# Substitutions in a minibinder against an HTH-type transcriptional regulator

The target was an HTH-type transcriptional regulator from Eubacteriales.

Target sequence: MNNLKELRTERNLKQKDVALKVGITTSYYGMIESGTRVPSLAIAIKLSKCFGVSIEKIFLNTNTTRCCLKERS

Starting binder sequence: SARRLRRQIRRLIRNNRNIRKFMRQAEVVLNGGPPVEADEAEEEAEPPPTPAERAEIRRRAPKFYRKLKRQYRMNEREIKRLRRLLKKAQ

The two are predicted to dock like this:
């Protein structure tokens, strides 16, 4: 899937807060976060900048063996 | 348990479907096409990317595409491993 929910909740942000920052609807952001929809590369980069985490860490390094999620180490 | 293993396999298959969608976007960019699909942008009601954003997407696409392919292959290997474990658990 992806690490967006963990990144968002760690920062005490609501889905609408992230959606506003990247310029999309809250509904669309929710679908991206759940993995129902895949964002455009442009949105993926904006999310990367919003959280300070690479797009690869958000979308590819999701094999966080049992939720060992860290944005850095 | 067999139920947990089947769930993990389904998650990996779904993840690979999403990776393919990213790969298709990256392939368009690598072939000189626009970096954003218009239908998705209209659905999100977002402005098109600026020239600077477009340039960044084009610069990052080759490495991202290679990592997408690598993850796809890793997931396929993990699915095979989990299927073997599932066979033993049954």
């Amino acid at each position: 899937m992806n690490n967006l929910k963990e990144l968002r909740t760690e920062r005490n942000l609501k889905q609408k807060d992230v959606a506003l920052k990247v310029g999309i609807t809250t509904s669309y952001y929710g679908m991206i976060e759940s993995g129902t929809r895949v964002p455009s590369l442009a949105i993926a980069i904006k999310l990367s900048k919003c959280f300070g985490v690479s797009i690869e860490k958000i979308f590819l390094n999701t094999n966080t063996t049992r939720c060992c999620l860290k944005e850095r180490s | 348990s067999a139920r947990r293993l089947r769930r993990q396999i389904r998650r990996l298959i779904r993840n690979n479907r999403n990776i393919r969608k990213f790969m298709r976007q990256a392939e368009v960019v690598l072939n000189g096409g626009p970096p954003v699909e218009a239908d998705e942008a209209e659905e999100e009601a977002e402005p098109p990317p600026t020239p600077a954003e477009r340039a960044e997407i084009r610069r990052r696409a080759p490495k991202f595409y290679r990592k997408l392919k690598r993850q796809y292959r890793m997931n396929e290997r993990e699915i095979k491993r989990l299927r073997r474990l599932l066979k033993k658990a049954q």

All structures were predictions, and each effect was computed by comparing modelled interfaces rather than measured.

## 1. F22R + E56Q + F64L

F22R + E56Q + F64L was predicted to destabilize the complex severely, and the starting design remained the incumbent. In the binder, F22 on helix 1 had rested against target V38, P39, L41 and F59. On helix 2, E56 had formed a salt bridge with target K49, and F64 had touched target L41, I55, E56 and L60. The variant could not be placed reliably, so its contacts were unknown. Removing both aromatic rings from a largely nonpolar surface was a plausible cause.

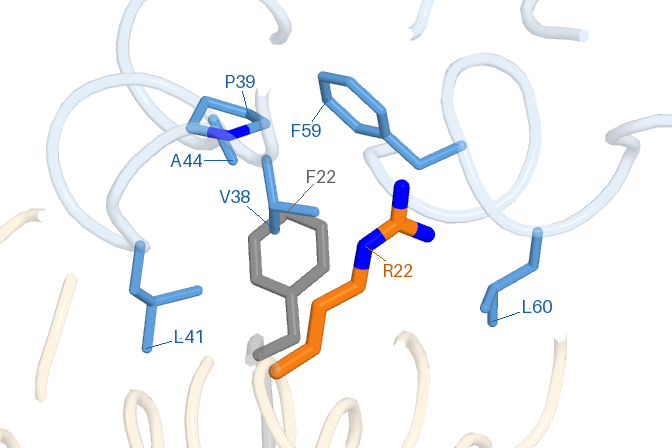
F22R near target V38, P39, L41 and F59, with the old side chain in gray, the new one in orange and target residues in blue. Dashes in these pictures mark polar contacts in a single prediction; a bond that most other predictions lack is treated as absent in the text.

## 2. F64H

F64H was predicted to destabilize the complex and was discarded. The histidine still touched target L41 and I55 and hydrogen-bonded to target E56, but no longer reached target L60. Binder K67 gained a salt bridge to target E56, while binder F22 and Q25 lost their packing against target L41. The new polar interactions apparently did not compensate for the lost hydrophobic contact.

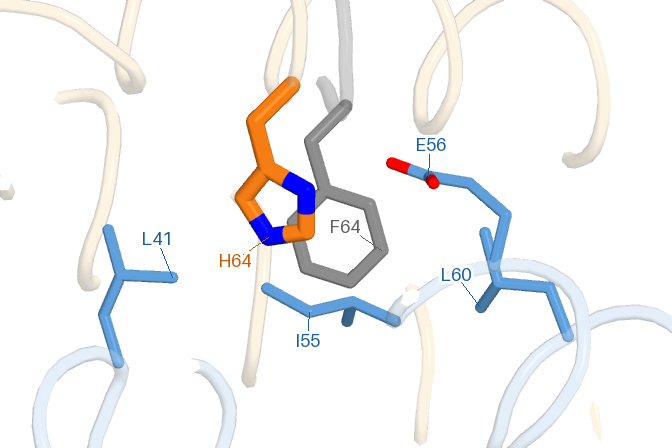
F64H with target L41, I55, E56 and L60.

## 3. E44M

Predicted stability was essentially unchanged by E44M, which was not adopted. In the binder's loop, methionine kept the glutamate's contact with target Y28 and also reached target R37. These additions and several contact shifts elsewhere brought no net benefit, suggesting that the position tolerated either side chain.

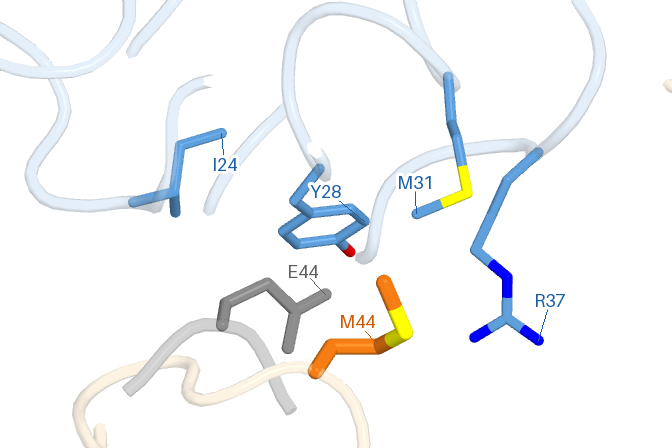
E44M beside target Y28 and R37.

## 4. F22L + E53K

Together, F22L + E53K were predicted to destabilize the complex, so the incumbent stood. Leucine kept the contact with target V38 but lost target P39, L41 and F59. On binder helix 2, E53 had only grazed target K46, whereas lysine lay against target I45 and brought a positive charge near target K49. Reduced packing and charge repulsion could both have contributed.

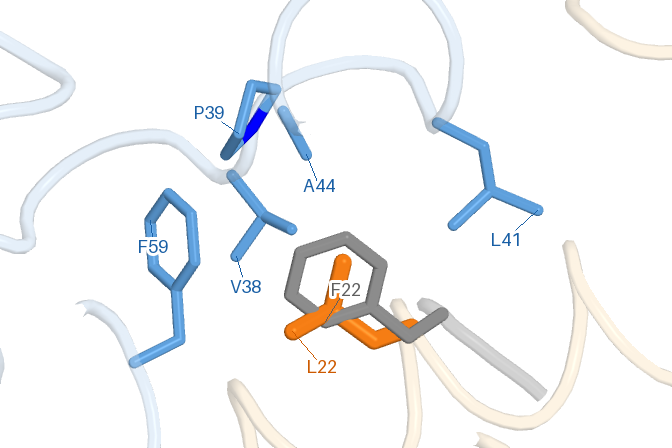
F22L with target V38, P39, L41 and F59.

## 5. E43W

E43W had no appreciable effect on predicted stability and was set aside. The loop glutamate had formed a salt bridge with target R37, and tryptophan found no lasting partner. That bridge therefore seemed to contribute little, as is common for ion pairs exposed to water.

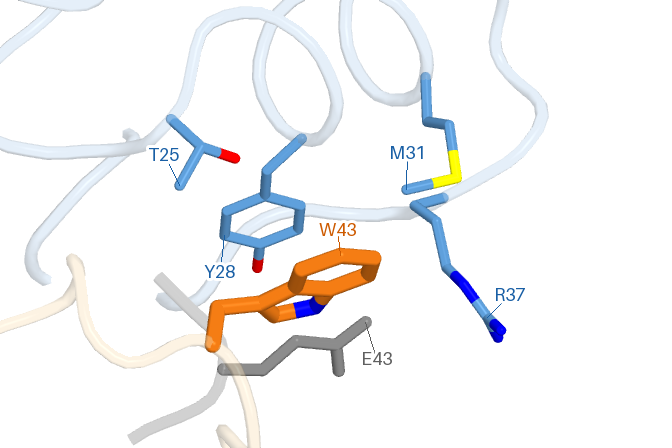
E43W near target Y28 and R37.

## 6. R11Y + D39E

R11Y + D39E was predicted to stabilize the complex and became the incumbent. On binder helix 1, R11 had made no persistent contact, but tyrosine lay against target M1 and hydrogen-bonded to its backbone. Binder N15 also came into contact with that methionine. Loop position 39 stayed clear of the target with either acidic residue. The tyrosine was thus the likelier source of the gain, although it was not tested alone.

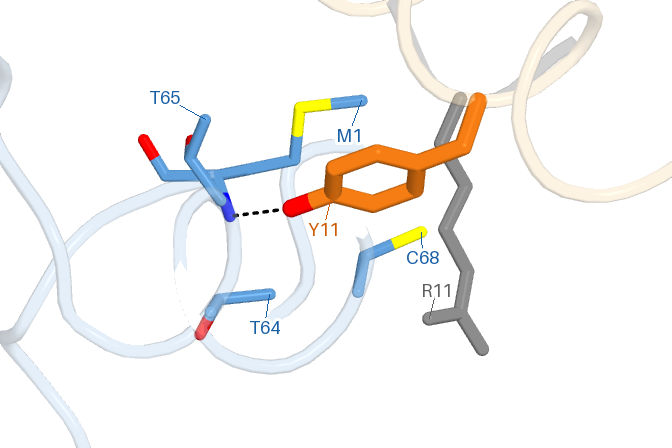
R11Y with target M1, T64, T65 and C68.

## 7. N15F

N15F was predicted to stabilize the complex further and was carried forward. Asparagine on helix 1 had touched only target M1, whereas phenylalanine spanned target M1 and L60. The larger, nonpolar ring probably covered these hydrophobic side chains more effectively. Elsewhere, binder R60 gained a hydrogen bond to target S48, binder K63 met target E56, and binder E43 paired with target R37.

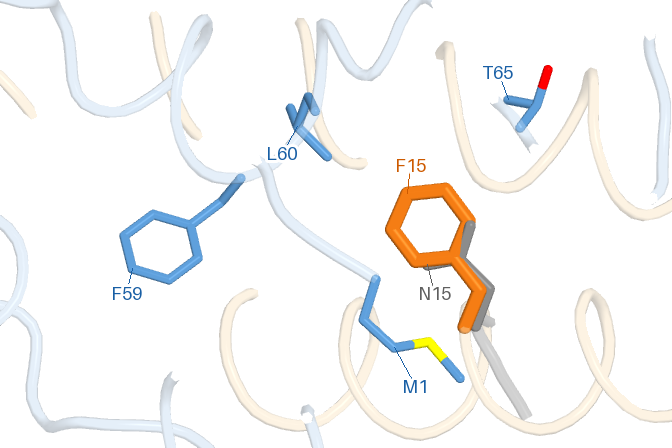
N15F with target M1, F59, L60 and T65.

## 8. F15A + F22M + Q71L

A large destabilization was predicted for F15A + F22M + Q71L, and the design was rejected. Alanine lost target L60 and scarcely reached target M1. Methionine retained target V38 and F59 but gave up target P39, L41 and A44. On helix 2, leucine touched target L60 just as glutamine had. Binder I19 also lost target L60, and loop contacts with target Y28 and R37 disappeared. The pattern pointed to the two missing rings, without establishing each one's share.

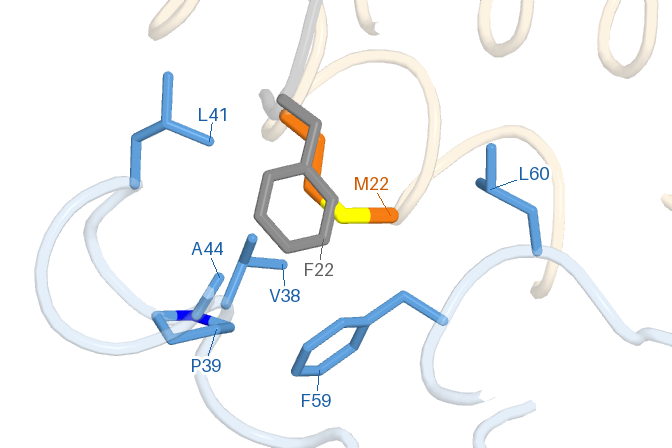
F22M with target V38, P39, L41, A44 and F59.

## 9. R4M

R4M left predicted stability about where it was, and the incumbent was kept. Arginine near the start of binder helix 1 had formed a salt bridge with target E71, while methionine made no steady contact. The bridge from binder E43 to target R37 also disappeared. Neither ion pair appeared important.

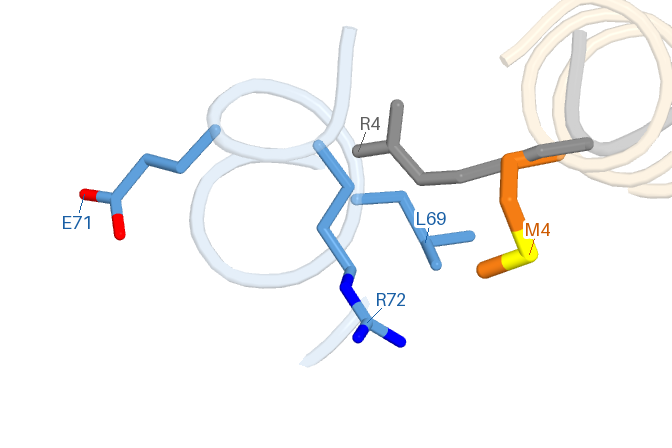
R4M near target L69, E71 and R72.

## 10. Q8R + V36P + I57V

The combination Q8R + V36P + I57V was predicted to stabilize the complex, and all three substitutions entered the incumbent. On helix 1, Q8 had brushed target C68, and arginine had no regular partner. Loop position 36 remained marginally in contact with target S40. On helix 2, valine preserved isoleucine's packing against target L41, A42 and I45.

These local contacts did not explain the gain, but the loop shifted. Binder A41 and A45 replaced binder E44 against target Y28, and binder E46 met target S40. Binder E43 and R60 lost their bonds to target R37 and S48, respectively. Proline may have favored this arrangement by restricting the backbone, though its effect was not isolated.

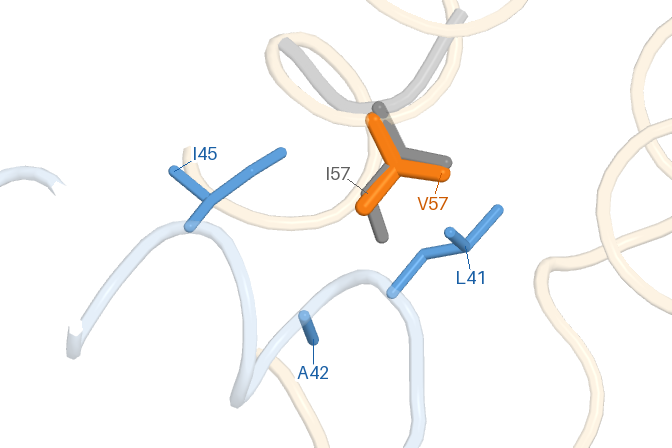
I57V with target L41, A42 and I45.

## 11. Q71N

With Q71N, the complex was predicted to be about as stable as before, and glutamine was retained. The shorter amide on helix 2 still touched target L60, and binder Y11 gained contact with target T64. The extra length of glutamine seemed unnecessary for this contact.

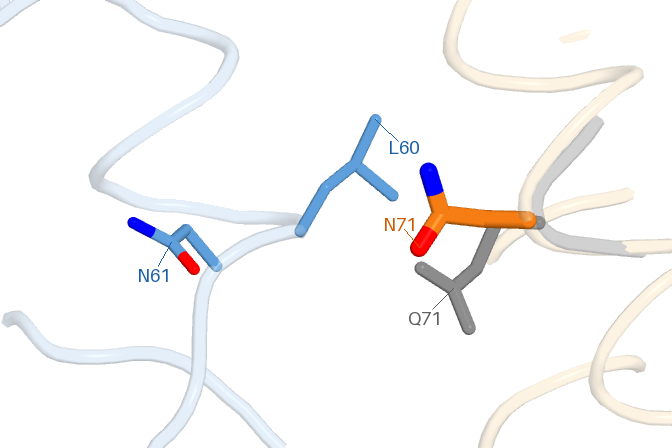
Q71N beside target L60 and N61.

## 12. F22M

On its own, F22M was predicted to destabilize the complex and was not kept. Methionine again touched target V38 and F59 while losing target P39, L41 and A44. The binder's loop also lost interactions with target Y28, P39 and S40. Hydrophobicity alone was evidently insufficient here, and the broad, rigid ring probably filled the site better than a flexible chain.

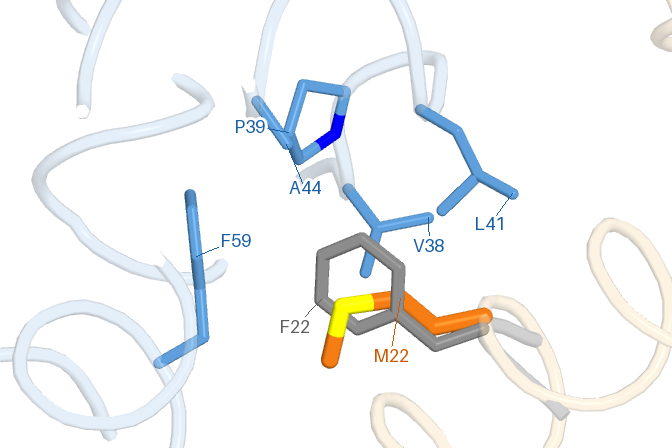
F22M among target V38, P39, L41, A44 and F59.

## 13. R4N + K63R

R4N + K63R was neutral in the prediction, leaving the incumbent in place. Binder position 4 now lacked a stable contact with either residue. On helix 2, lysine had rested against target E56, which arginine only skimmed. New hydrogen bonds, from binder R14 to the backbone of target S34 and from the backbone of binder F64 to target E56, yielded no overall advantage.

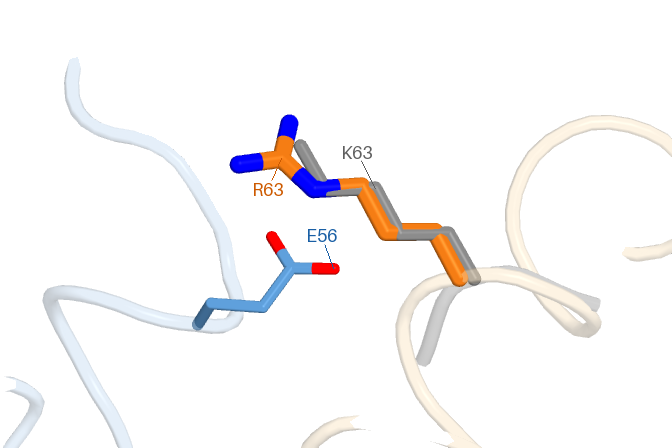
K63R beside target E56.

## 14. F15I + A45E + V57R

F15I + A45E + V57R was predicted to destabilize the complex greatly and was dropped. Isoleucine kept target M1 but not target L60. In the loop, glutamate maintained alanine's contact with target Y28 and added a salt bridge to target R37. Arginine at position 57 retained target L41 but lost target A42 and I45, and binder F22 and Q25 no longer packed against target L41. A long, charged residue on this nonpolar patch, together with the loss of the ring at position 15, probably outweighed the new bridge.

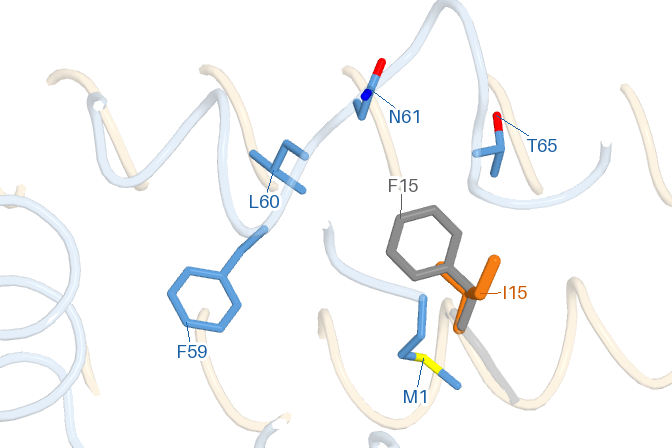
F15I with target M1, F59 and L60.

## 15. F22L + A45L

Destabilization was predicted for F22L + A45L, so neither substitution was adopted. L22 touched target V38 and F59 but missed target P39, L41 and A44. In the loop, L45 kept alanine's contact with target Y28, although binder A41 lost that tyrosine and binder A38 lost target P39. The resemblance to F22M suggested that the missing ring was the main problem, but a cost from A45L could not be excluded.

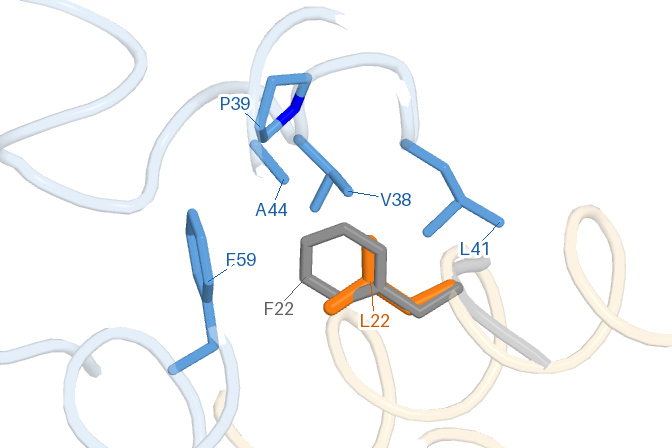
F22L among target V38, P39, L41, A44 and F59.

## 16. R60I + K67S

R60I + K67S made little difference to predicted stability, and the incumbent was unchanged. On helix 2, isoleucine preserved arginine's packing against target I45 and I55 but forfeited its salt bridge to target E56. Lysine had lain against target E56, whereas serine only grazed target E56 and L60. Positive charge at these two positions appeared dispensable.

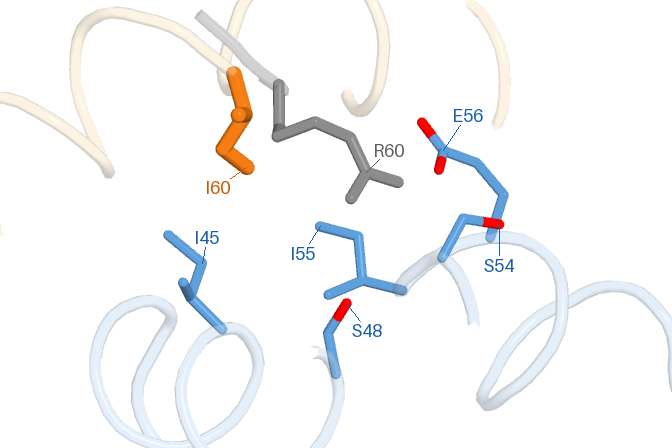
R60I with target I45, I55 and E56.

## Final design

The best design came from design 10 and carried Q8R + R11Y + N15F + V36P + D39E + I57V. Its complex was predicted to be far more stable than the starting one, with a confidently modelled interface.

Final binder sequence: SARRLRRRIRYLIRFNRNIRKFMRQAEVVLNGGPPPEAEEAEEEAEPPPTPAERAEVRRRAPKFYRKLKRQYRMNEREIKRLRRLLKKAQ

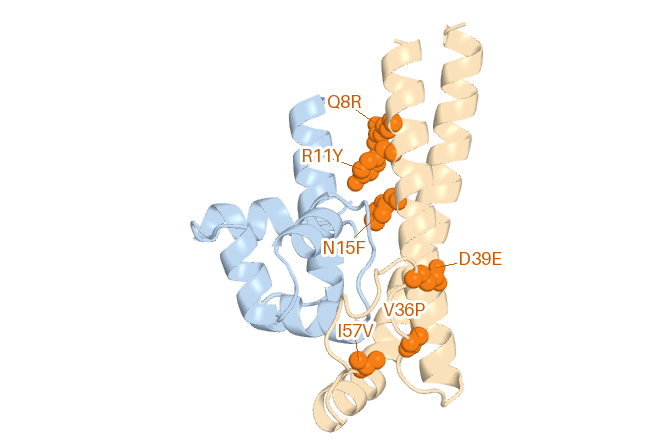
The final complex, with the target in pale blue, the binder in pale orange and side chains that differ from the start as orange spheres.

## What the target favored

The predictions favored phenylalanine at three binder positions: F22 against target V38, P39, L41, A44 and F59; F64 against target L41, I55 and L60; and F15 between target M1 and L60. Every design that replaced one of these rings was predicted to be less stable, and single substitutions supported each position. Tyrosine at position 11 probably added to the coverage of target M1, while a branched nonpolar residue at position 57 suited target L41, A42 and I45.

Binder N18 and Q25 hydrogen-bonded to the target backbone, and binder I19 and L68 packed against target L60, but none was varied. Binder positions 4, 43, 44, 60, 63, 67 and 71 tolerated the replacements tried.

The predictions argued against smaller or more polar replacements for the phenylalanines and against trading hydrophobic packing for salt bridges or hydrogen bonds. Less certainly, because they appeared only in combinations, arginine at binder position 57 and lysine at binder position 53, near target K49, were also disfavored.